Acyl carrier protein poses a problem of mixed chemistry: its helical surface sets leucine, valine and methionine side chains among glutamates. A binder has to cover the nonpolar groups while leaving the neighbouring carboxylates either solvated or hydrogen-bonded.

Target sequence: MTEQQILDKVQSIVSEQLGVERSQISPNASFTHDLGADSLDNVELVMAMEEEFDLEIPDSAAEQITTIQQAVDYILQHKKSLSQNNLSQNN

Starting antibody Fv: VH: QVQLVQSGAEVKKPGASVKVSCKASGYTFTGYLIHWVRQAPGQGLEWMGYILIKWGLAKYAQNFQDRVTMTRDTSISTAYMELSRLRSDDTAVYYCARPLGILASSNFLEYWGQGTTVTVSS VL: DIVMSQSPSSLSASVGDRVTITCKSSQSIYSIVWEKDMLAWYQQKPGKSPKLLIYWASTRASGVPDRFSGSGSGTDFTLTISSLQPEDFATYYCQQGAKITTFGQGTKLEIK

Backbone model:
Amino acid sequence: MTEQQILDKVQSIVSEQLGVERSQISPNASFTHDLGADSLDNVELVMAMEEEFDLEIPDSAAEQITTIQQAVDYILQHKKSLSQNNLSQNN
Amino acid sequence: QVQLVQSGAEVKKPGASVKVSCKASGYTFTGYLIHWVRQAPGQGLEWMGYILIKWGLAKYAQNFQDRVTMTRDTSISTAYMELSRLRSDDTAVYYCARPLGILASSNFLEYWGQGTTVTVSS
Amino acid sequence: DIVMSQSPSSLSASVGDRVTITCKSSQSIYSIVWEKDMLAWYQQKPGKSPKLLIYWASTRASGVPDRFSGSGSGTDFTLTISSLQPEDFATYYCQQGAKITTFGQGTKLEIK
């Protein structure tokens, strides 16, 4: 899954959950300050991302994810980490 | 078996508050939302909001935003809805309900309490 | 808020009749994220709590008889009861779950 594909899916989740236009969701947008997410919205966004990308986002990581790009980077890193682990085991 | 058992009927005067309880059993209480829905006599269903039990965070319908508080006590598997500044048109049956699921079906209400009648009269 | 409009408001029918009830939303309730129409139908009998019949527009809830079916997409939805039974006389509500949930005003189904 490419970074752009992850970004597209994150933007769709955020647009649907927060009721904002997808075209207005820039990678550097803050969930709280730019997109108007409250604490409940943030919990529900994390839950939706966990389901969509089939991964776990621990509360400590979720607290550090405040922008669209940070969410994308976290998802990409966990996909990349799994690929690196698989390469190591093939030796 | 999933069960939601609500507190008994209440009679209140205008300007008072009411707090309805909803005791859950038969499932992991912290794993689901609890919704609150009311129904005035002879009227339809009116959604009031829900609470994420695990975090104690609630979302309220706009009409109730300034008067409703939803809370829970996880040690006794009980959700609460408190409505303040009561008016006569708050006379209704108040239901708690648990959805089918956690995400895509978190708004579809499979399990309902028996309802709590709240009567507001001068 | 998404307004849910039911039609008709009331309906008289006989045991064995085929009945349709319609529900229209003020905007699309299709979820791109979940790939589902976020529409449910409930049955309520006097003095009883509502009972979920259909969710995701067409999926029957557990224990709901085959004579109940749901259809439609986007903004236009239909509940069909293929052969009315005596226990089906009740009030029916549609509900959208795409955002903050809202209910239709109800359709009362009475014995003719």

Residues were numbered sequentially along each chain, not by an antibody scheme, and binder residues are marked VH or VL. All structures and effects reported here were computed, not measured. Each trial was compared with the parent, the best design up to that point.

## Trial 1: VH 59

Following the edit of K to T at VH position 59, the Fv was predicted to bind far less tightly. In the parent, this CDR-H2 lysine lay against target L40. The variant could not be placed reliably, but threonine was probably too short to supply the same aliphatic surface.

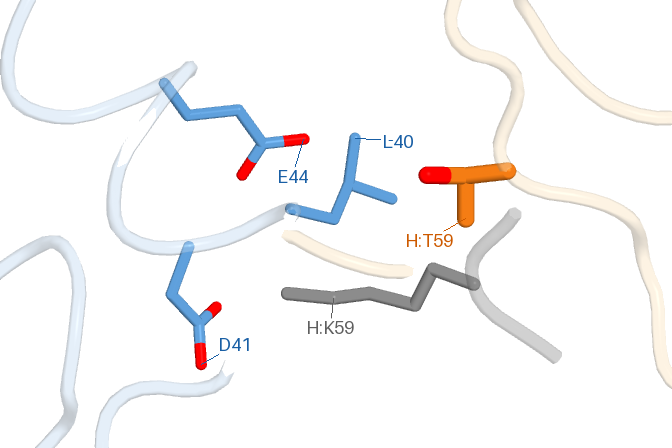
K to T at VH 59, with the old side chain gray, the new one orange, and target L40, D41 and E44 blue. Throughout, dashed lines are the polar contacts of just the one model drawn; some don't hold up in repeat predictions, and the text doesn't count them.

## Trial 2: VH 57

With L changed to F at VH position 57, the target was predicted to find the Fv a much looser partner. The CDR-H2 leucine had covered target S39 and L40, and no dependable complex emerged with phenylalanine. Both are nonpolar, which suggested that shape mattered here.

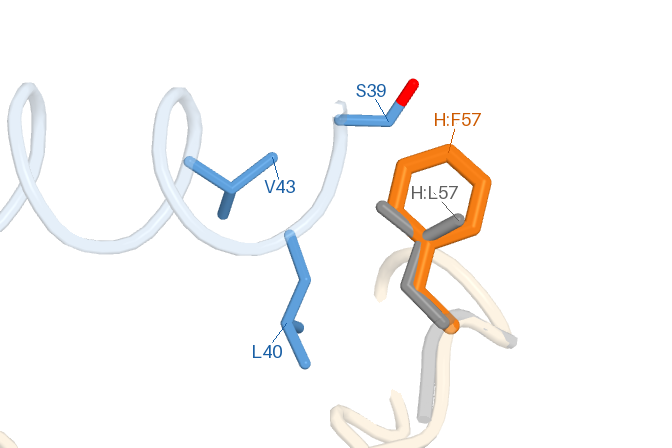
L to F at VH 57, beside target S39, L40 and V43.

## Trial 3: VL 33

The binder was altered from V to A at VL position 33, and its modelled grip loosened greatly. This CDR-L1 valine had rested on target S12, I13 and E16, with its backbone hydrogen-bonded to E16. The variant's placement was uncertain, but losing two methyl groups probably left the patch underfilled.

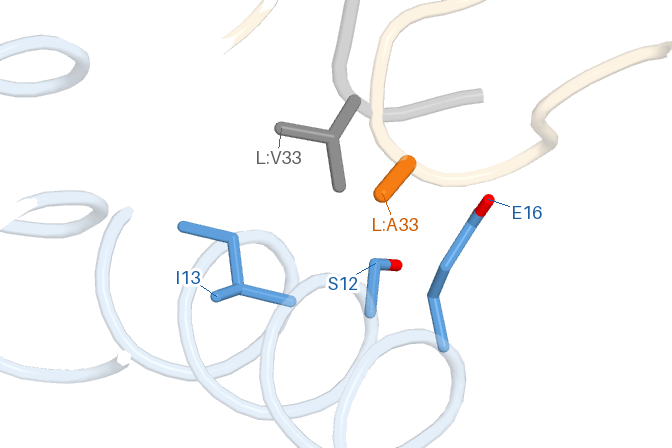
V to A at VL 33, beside target S12, I13 and E16.

## Trial 4: VH 55

After the edit of W to A at VH position 55, predicted binding was far weaker. The CDR-H2 tryptophan had lain across target V43 and M47. Alanine gave no trustworthy pose and presumably could not shield these nonpolar side chains.

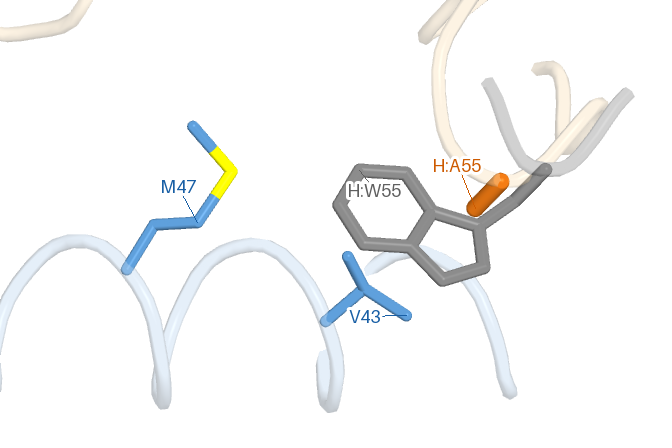
W to A at VH 55, beside target V43 and M47.

## Trial 5: VH 102 and VL 33

Introducing I to L at VH position 102 and V to I at VL position 33 left the Fv an essentially unchanged partner in the prediction, and the parent was retained. VH 102 gave up a marginal contact with target M47. VL I33 still met target I13 and E16, though without the S12 contact or the backbone bond, so a similar branched side chain appeared acceptable.

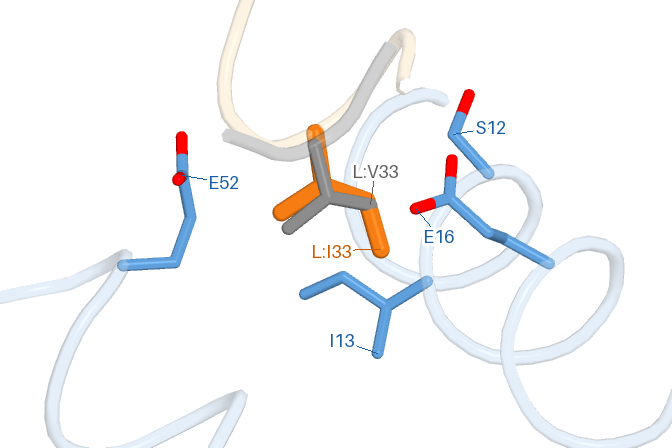
V to I at VL 33, beside target S12, I13, E16 and E52.

## Trial 6: VH 55 and VL 32

The binder received W to K at VH position 55 and I to H at VL position 32, and its computed grip slackened sharply. The tryptophan had covered target V43 and M47, and the isoleucine backbone had bonded to target E16. No reliable pose remained. Loss of the aromatic cover was a plausible cause, as in trial 4, but the edits were not separated.

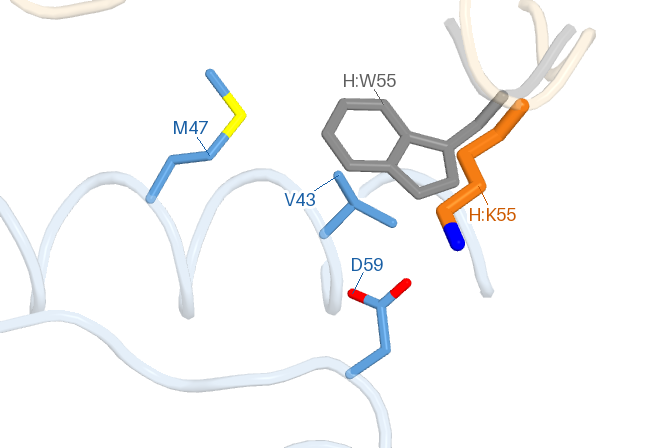
W to K at VH 55, beside target V43, M47 and D59.

## Trial 7: VH 50

Following Y to E at VH position 50, the Fv was expected to bind much less tightly. The CDR-H2 tyrosine had hydrogen-bonded to target E44. Although the variant's geometry was unresolved, glutamate probably replaced that bond with repulsion between carboxylates.

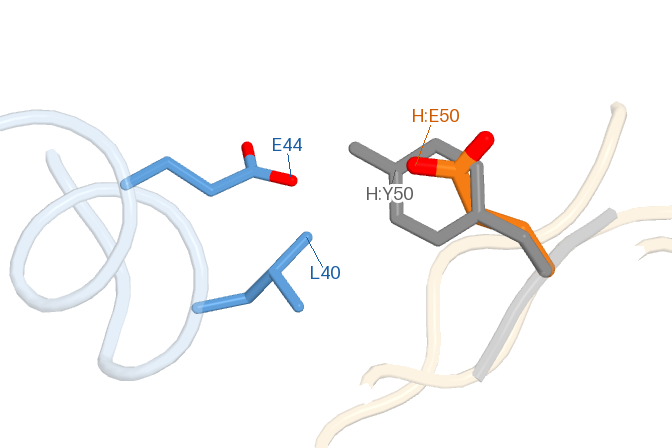
Y to E at VH 50, laid onto the parent's pose beside target L40 and E44.

## Trial 8: VH 50 and VH 52

With Y to R at VH position 50 and L to I at VH position 52, the Fv was modelled as a far looser partner. In the parent, the tyrosine bonded to target E44 and the leucine touched target L40 and V43. Arginine could in principle pair with E44, but no credible complex was obtained, and neither edit could be blamed alone.

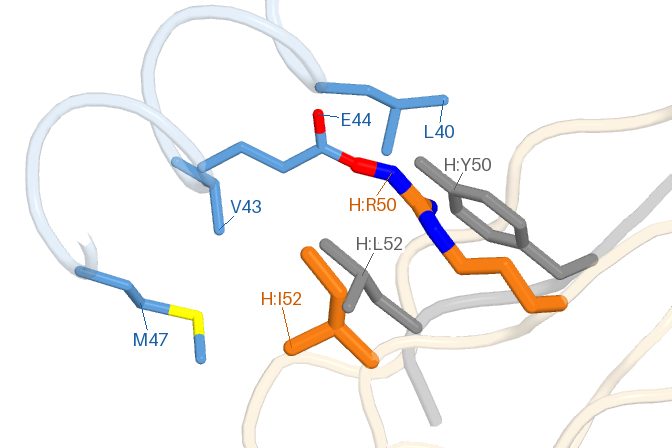
Y to R at VH 50 and L to I at VH 52, beside target L40, V43, E44 and M47.

## Trial 9: VL 34

The binder was altered from W to T at VL position 34. Its predicted grip tightened, and the variant became the parent. The CDR-L1 tryptophan had leaned on target E51, whereas threonine made no persistent contact. Elsewhere, VL I32 reached target S12 and VH L57 left target S39. These small shifts did not clearly explain the gain.

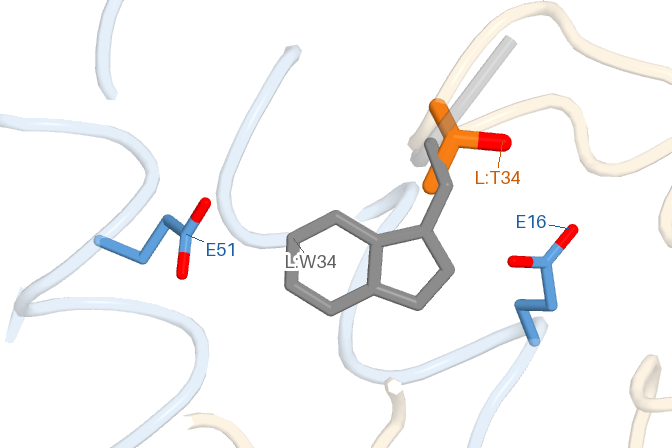
W to T at VL 34, beside target E16 and E51.

## Trial 10: VH 103

Following L to S at VH position 103, the Fv was predicted to bind more tightly, and the edit was carried forward. The CDR-H3 leucine had contacted only target E51 in the parent. Serine lay against M47, A48 and E51 and hydrogen-bonded to E51 through both backbone and side chain. VH I102 added packing and a backbone bond to E51, and VH K54 formed a salt bridge with target D59. The gain plausibly came from the loop settling where its backbone could engage the carboxylate.

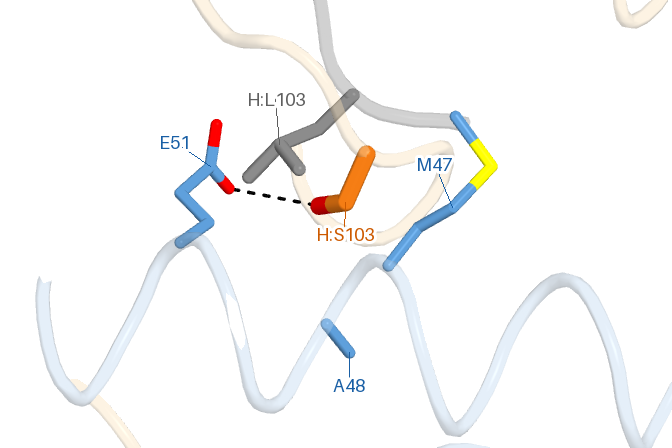
L to S at VH 103, beside target M47, A48 and E51.

## Trial 11: VH 103

With S changed to D at VH position 103, the target was predicted to find the Fv a far looser partner. Aspartate still touched target M47 and E51, but brought a negative charge close to the latter. The bonds to E51 from VH 102 and VH 103 disappeared, consistent with repulsion disturbing the loop.

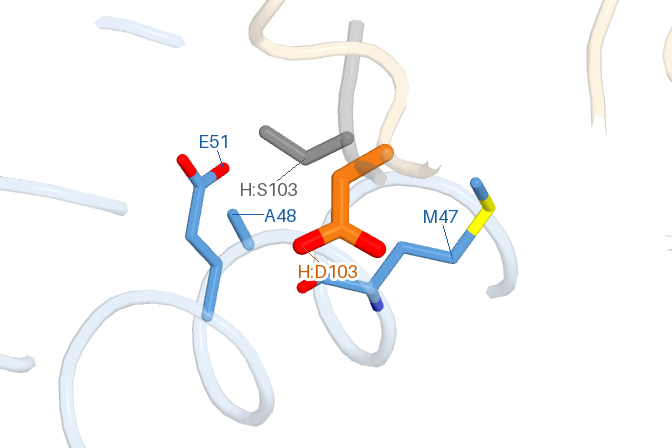
S to D at VH 103, beside target M47, A48 and E51.

## Trial 12: VH 101 and VH 105

The binder received G to V at VH position 101 and S to V at VH position 105. Its modelled grip stayed about the same, and the parent was kept. Neither CDR-H3 position did more than graze the target, before or after. VH A104 gained a backbone bond to target Q17 and contacts with M47 and A48, perhaps offsetting the loss of VH I102 from target E51.

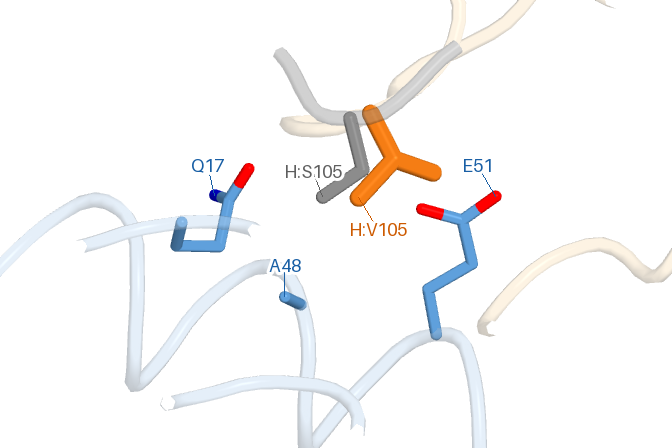
S to V at VH 105, beside target Q17, A48 and E51.

## Trial 13: VL 31

After S to N at VL position 31, the Fv was expected to bind less tightly. The CDR-L1 serine had hydrogen-bonded to target E16, whereas asparagine merely touched it, suggesting that the longer amide fitted poorly. The links from VH K54 to target D59 and from VH I102 to target E51 were also lost.

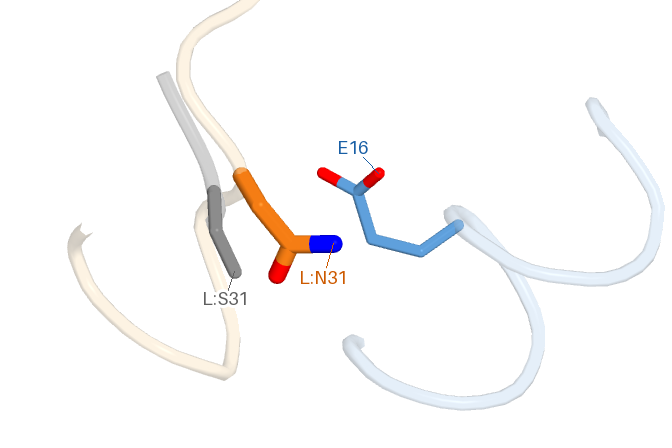
S to N at VL 31, beside target E16.

## Trial 14: VH 52

Introducing L to Y at VH position 52 made the Fv a looser partner in the prediction. Tyrosine kept the leucine's contacts with target L40, V43, E44 and M47 and added a hydrogen bond to E44, while VH K59 gained a salt bridge to E44. However, VH Y50 and VH A104 no longer packed against that glutamate. The larger ring may have displaced its neighbours at a cost that the new polar contacts did not repay.

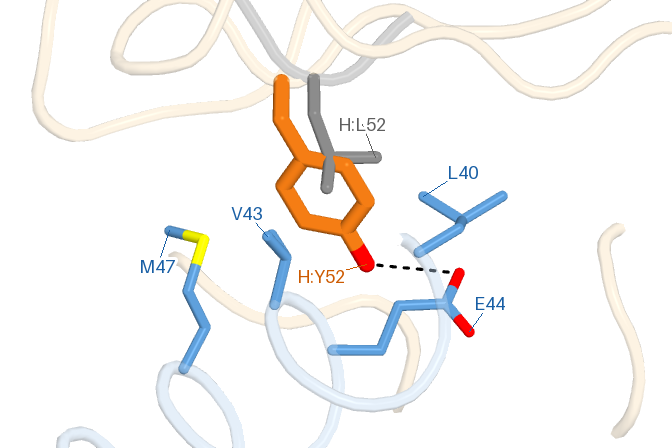
L to Y at VH 52, beside target L40, V43, E44 and M47.

## Trial 15: VL 33

The binder was altered from V to G at VL position 33, and its computed grip loosened greatly. Valine had contacted target S12, I13, E16 and E52, whereas glycine only brushed S12 and E16. VH S103 also lost its side-chain bond to target E51. Together with the alanine and isoleucine variants, this pointed to a need for aliphatic bulk.

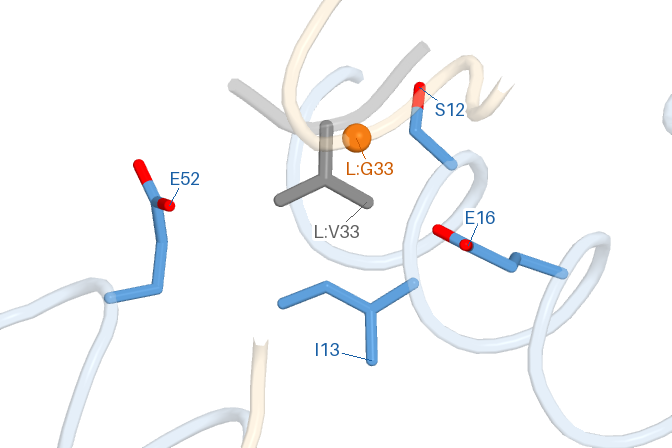
V to G at VL 33, beside target S12, I13, E16 and E52.

## Trial 16: VH 103

Following S to F at VH position 103, the Fv was predicted to bind about as tightly as the parent, which was retained. Phenylalanine exchanged the serine's bonds to target E51 for packing across Q17, E44, M47 and A48. The VH K54 salt bridge and VH I102 backbone bond were lost, but the VH A104 backbone now bonded to E51. A large residue thus seemed tolerable when the loop still engaged that glutamate.

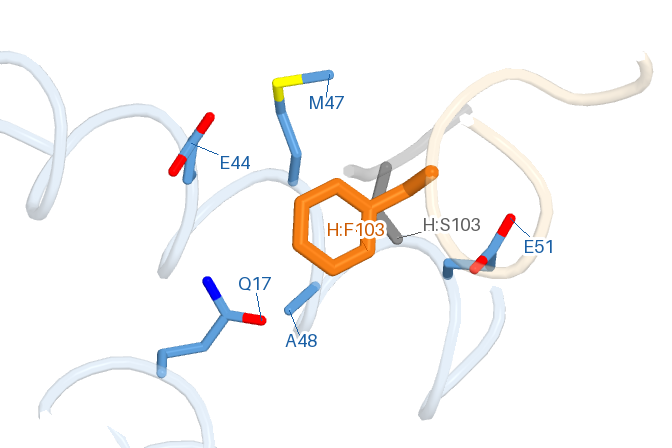
S to F at VH 103, beside target Q17, E44, M47, A48 and E51.

## Trial 17: VH 103

With S changed to A at VH position 103, the Fv was modelled as a roughly unchanged partner, and the parent stood. Alanine kept contact with target A48 and the backbone bond to E51, while VH A104 replaced VH I102 as a backbone partner for E51. The serine hydroxyl therefore appeared dispensable.

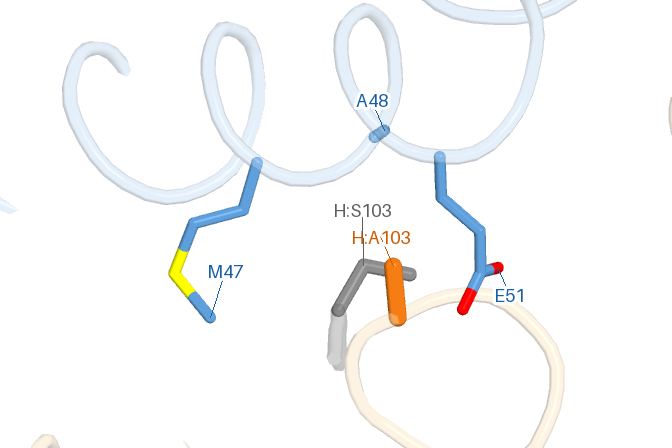
S to A at VH 103, beside target M47, A48 and E51.

## Trial 18: VH 33 and VL 34

The binder received L to H at VH position 33 and T to W at VL position 34. Its predicted grip tightened, and both edits were kept. The CDR-H1 leucine had only skimmed target M47, whereas histidine hydrogen-bonded to target E44. Threonine had scarcely reached target E52, but the restored tryptophan covered A48, E51 and E52. Backbone bonds formed from VH A104 to target E51 and from VL V33 to target E16, while VH I102 released E51. Neither edit could be credited alone, particularly as removing this tryptophan had helped in trial 9.

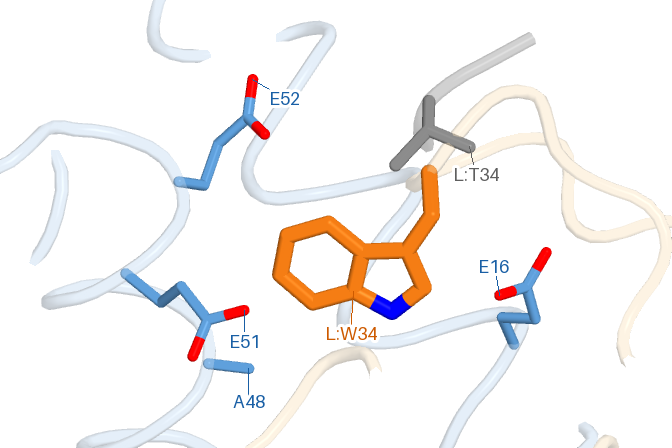
T to W at VL 34, beside target E16, A48, E51 and E52.

## Best design and site preferences

The trial 18 variant ranked highest and was predicted to bind far more tightly than the start, from which it differed by L to H at VH position 33 and L to S at VH position 103.

Final sequence: VH: QVQLVQSGAEVKKPGASVKVSCKASGYTFTGYHIHWVRQAPGQGLEWMGYILIKWGLAKYAQNFQDRVTMTRDTSISTAYMELSRLRSDDTAVYYCARPLGISASSNFLEYWGQGTTVTVSS VL: DIVMSQSPSSLSASVGDRVTITCKSSQSIYSIVWEKDMLAWYQQKPGKSPKLLIYWASTRASGVPDRFSGSGSGTDFTLTISSLQPEDFATYYCQQGAKITTFGQGTKLEIK

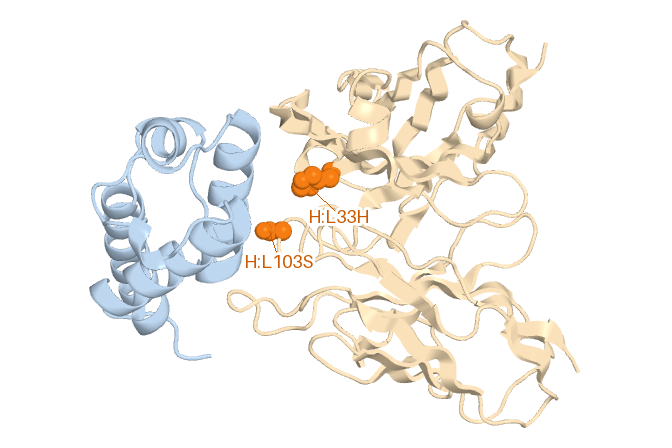
The final complex, with the target pale blue, the binder pale orange and side chains that differ from the start as orange spheres.

The predictions favored nonpolar cover over target L40, V43 and M47, supplied by leucines at VH 52 and VH 57, tryptophan at VH 55 and the long chain of VH K59. A second patch, around target I13, favored a branched aliphatic residue at VL 33.

The surrounding glutamates were best served by neutral hydrogen-bond donors: VH Y50 and VH H33 for E44, VL S31 and the CDR-L1 backbone for E16, and the CDR-H3 backbone for E51. Serine, alanine and phenylalanine at VH 103 all permitted that last arrangement. In the best design VH K54 also paired with target D59 and VL W34 lay over target A48, E51 and E52, although neither was shown to be essential.

The predictions argued against acidic residues at VH 50 or VH 103, leucine at VH 103, truncation of VH 55, VH 59 or VL 33, the aromatic replacements tried at VH 52 and VH 57, and asparagine at VL 31.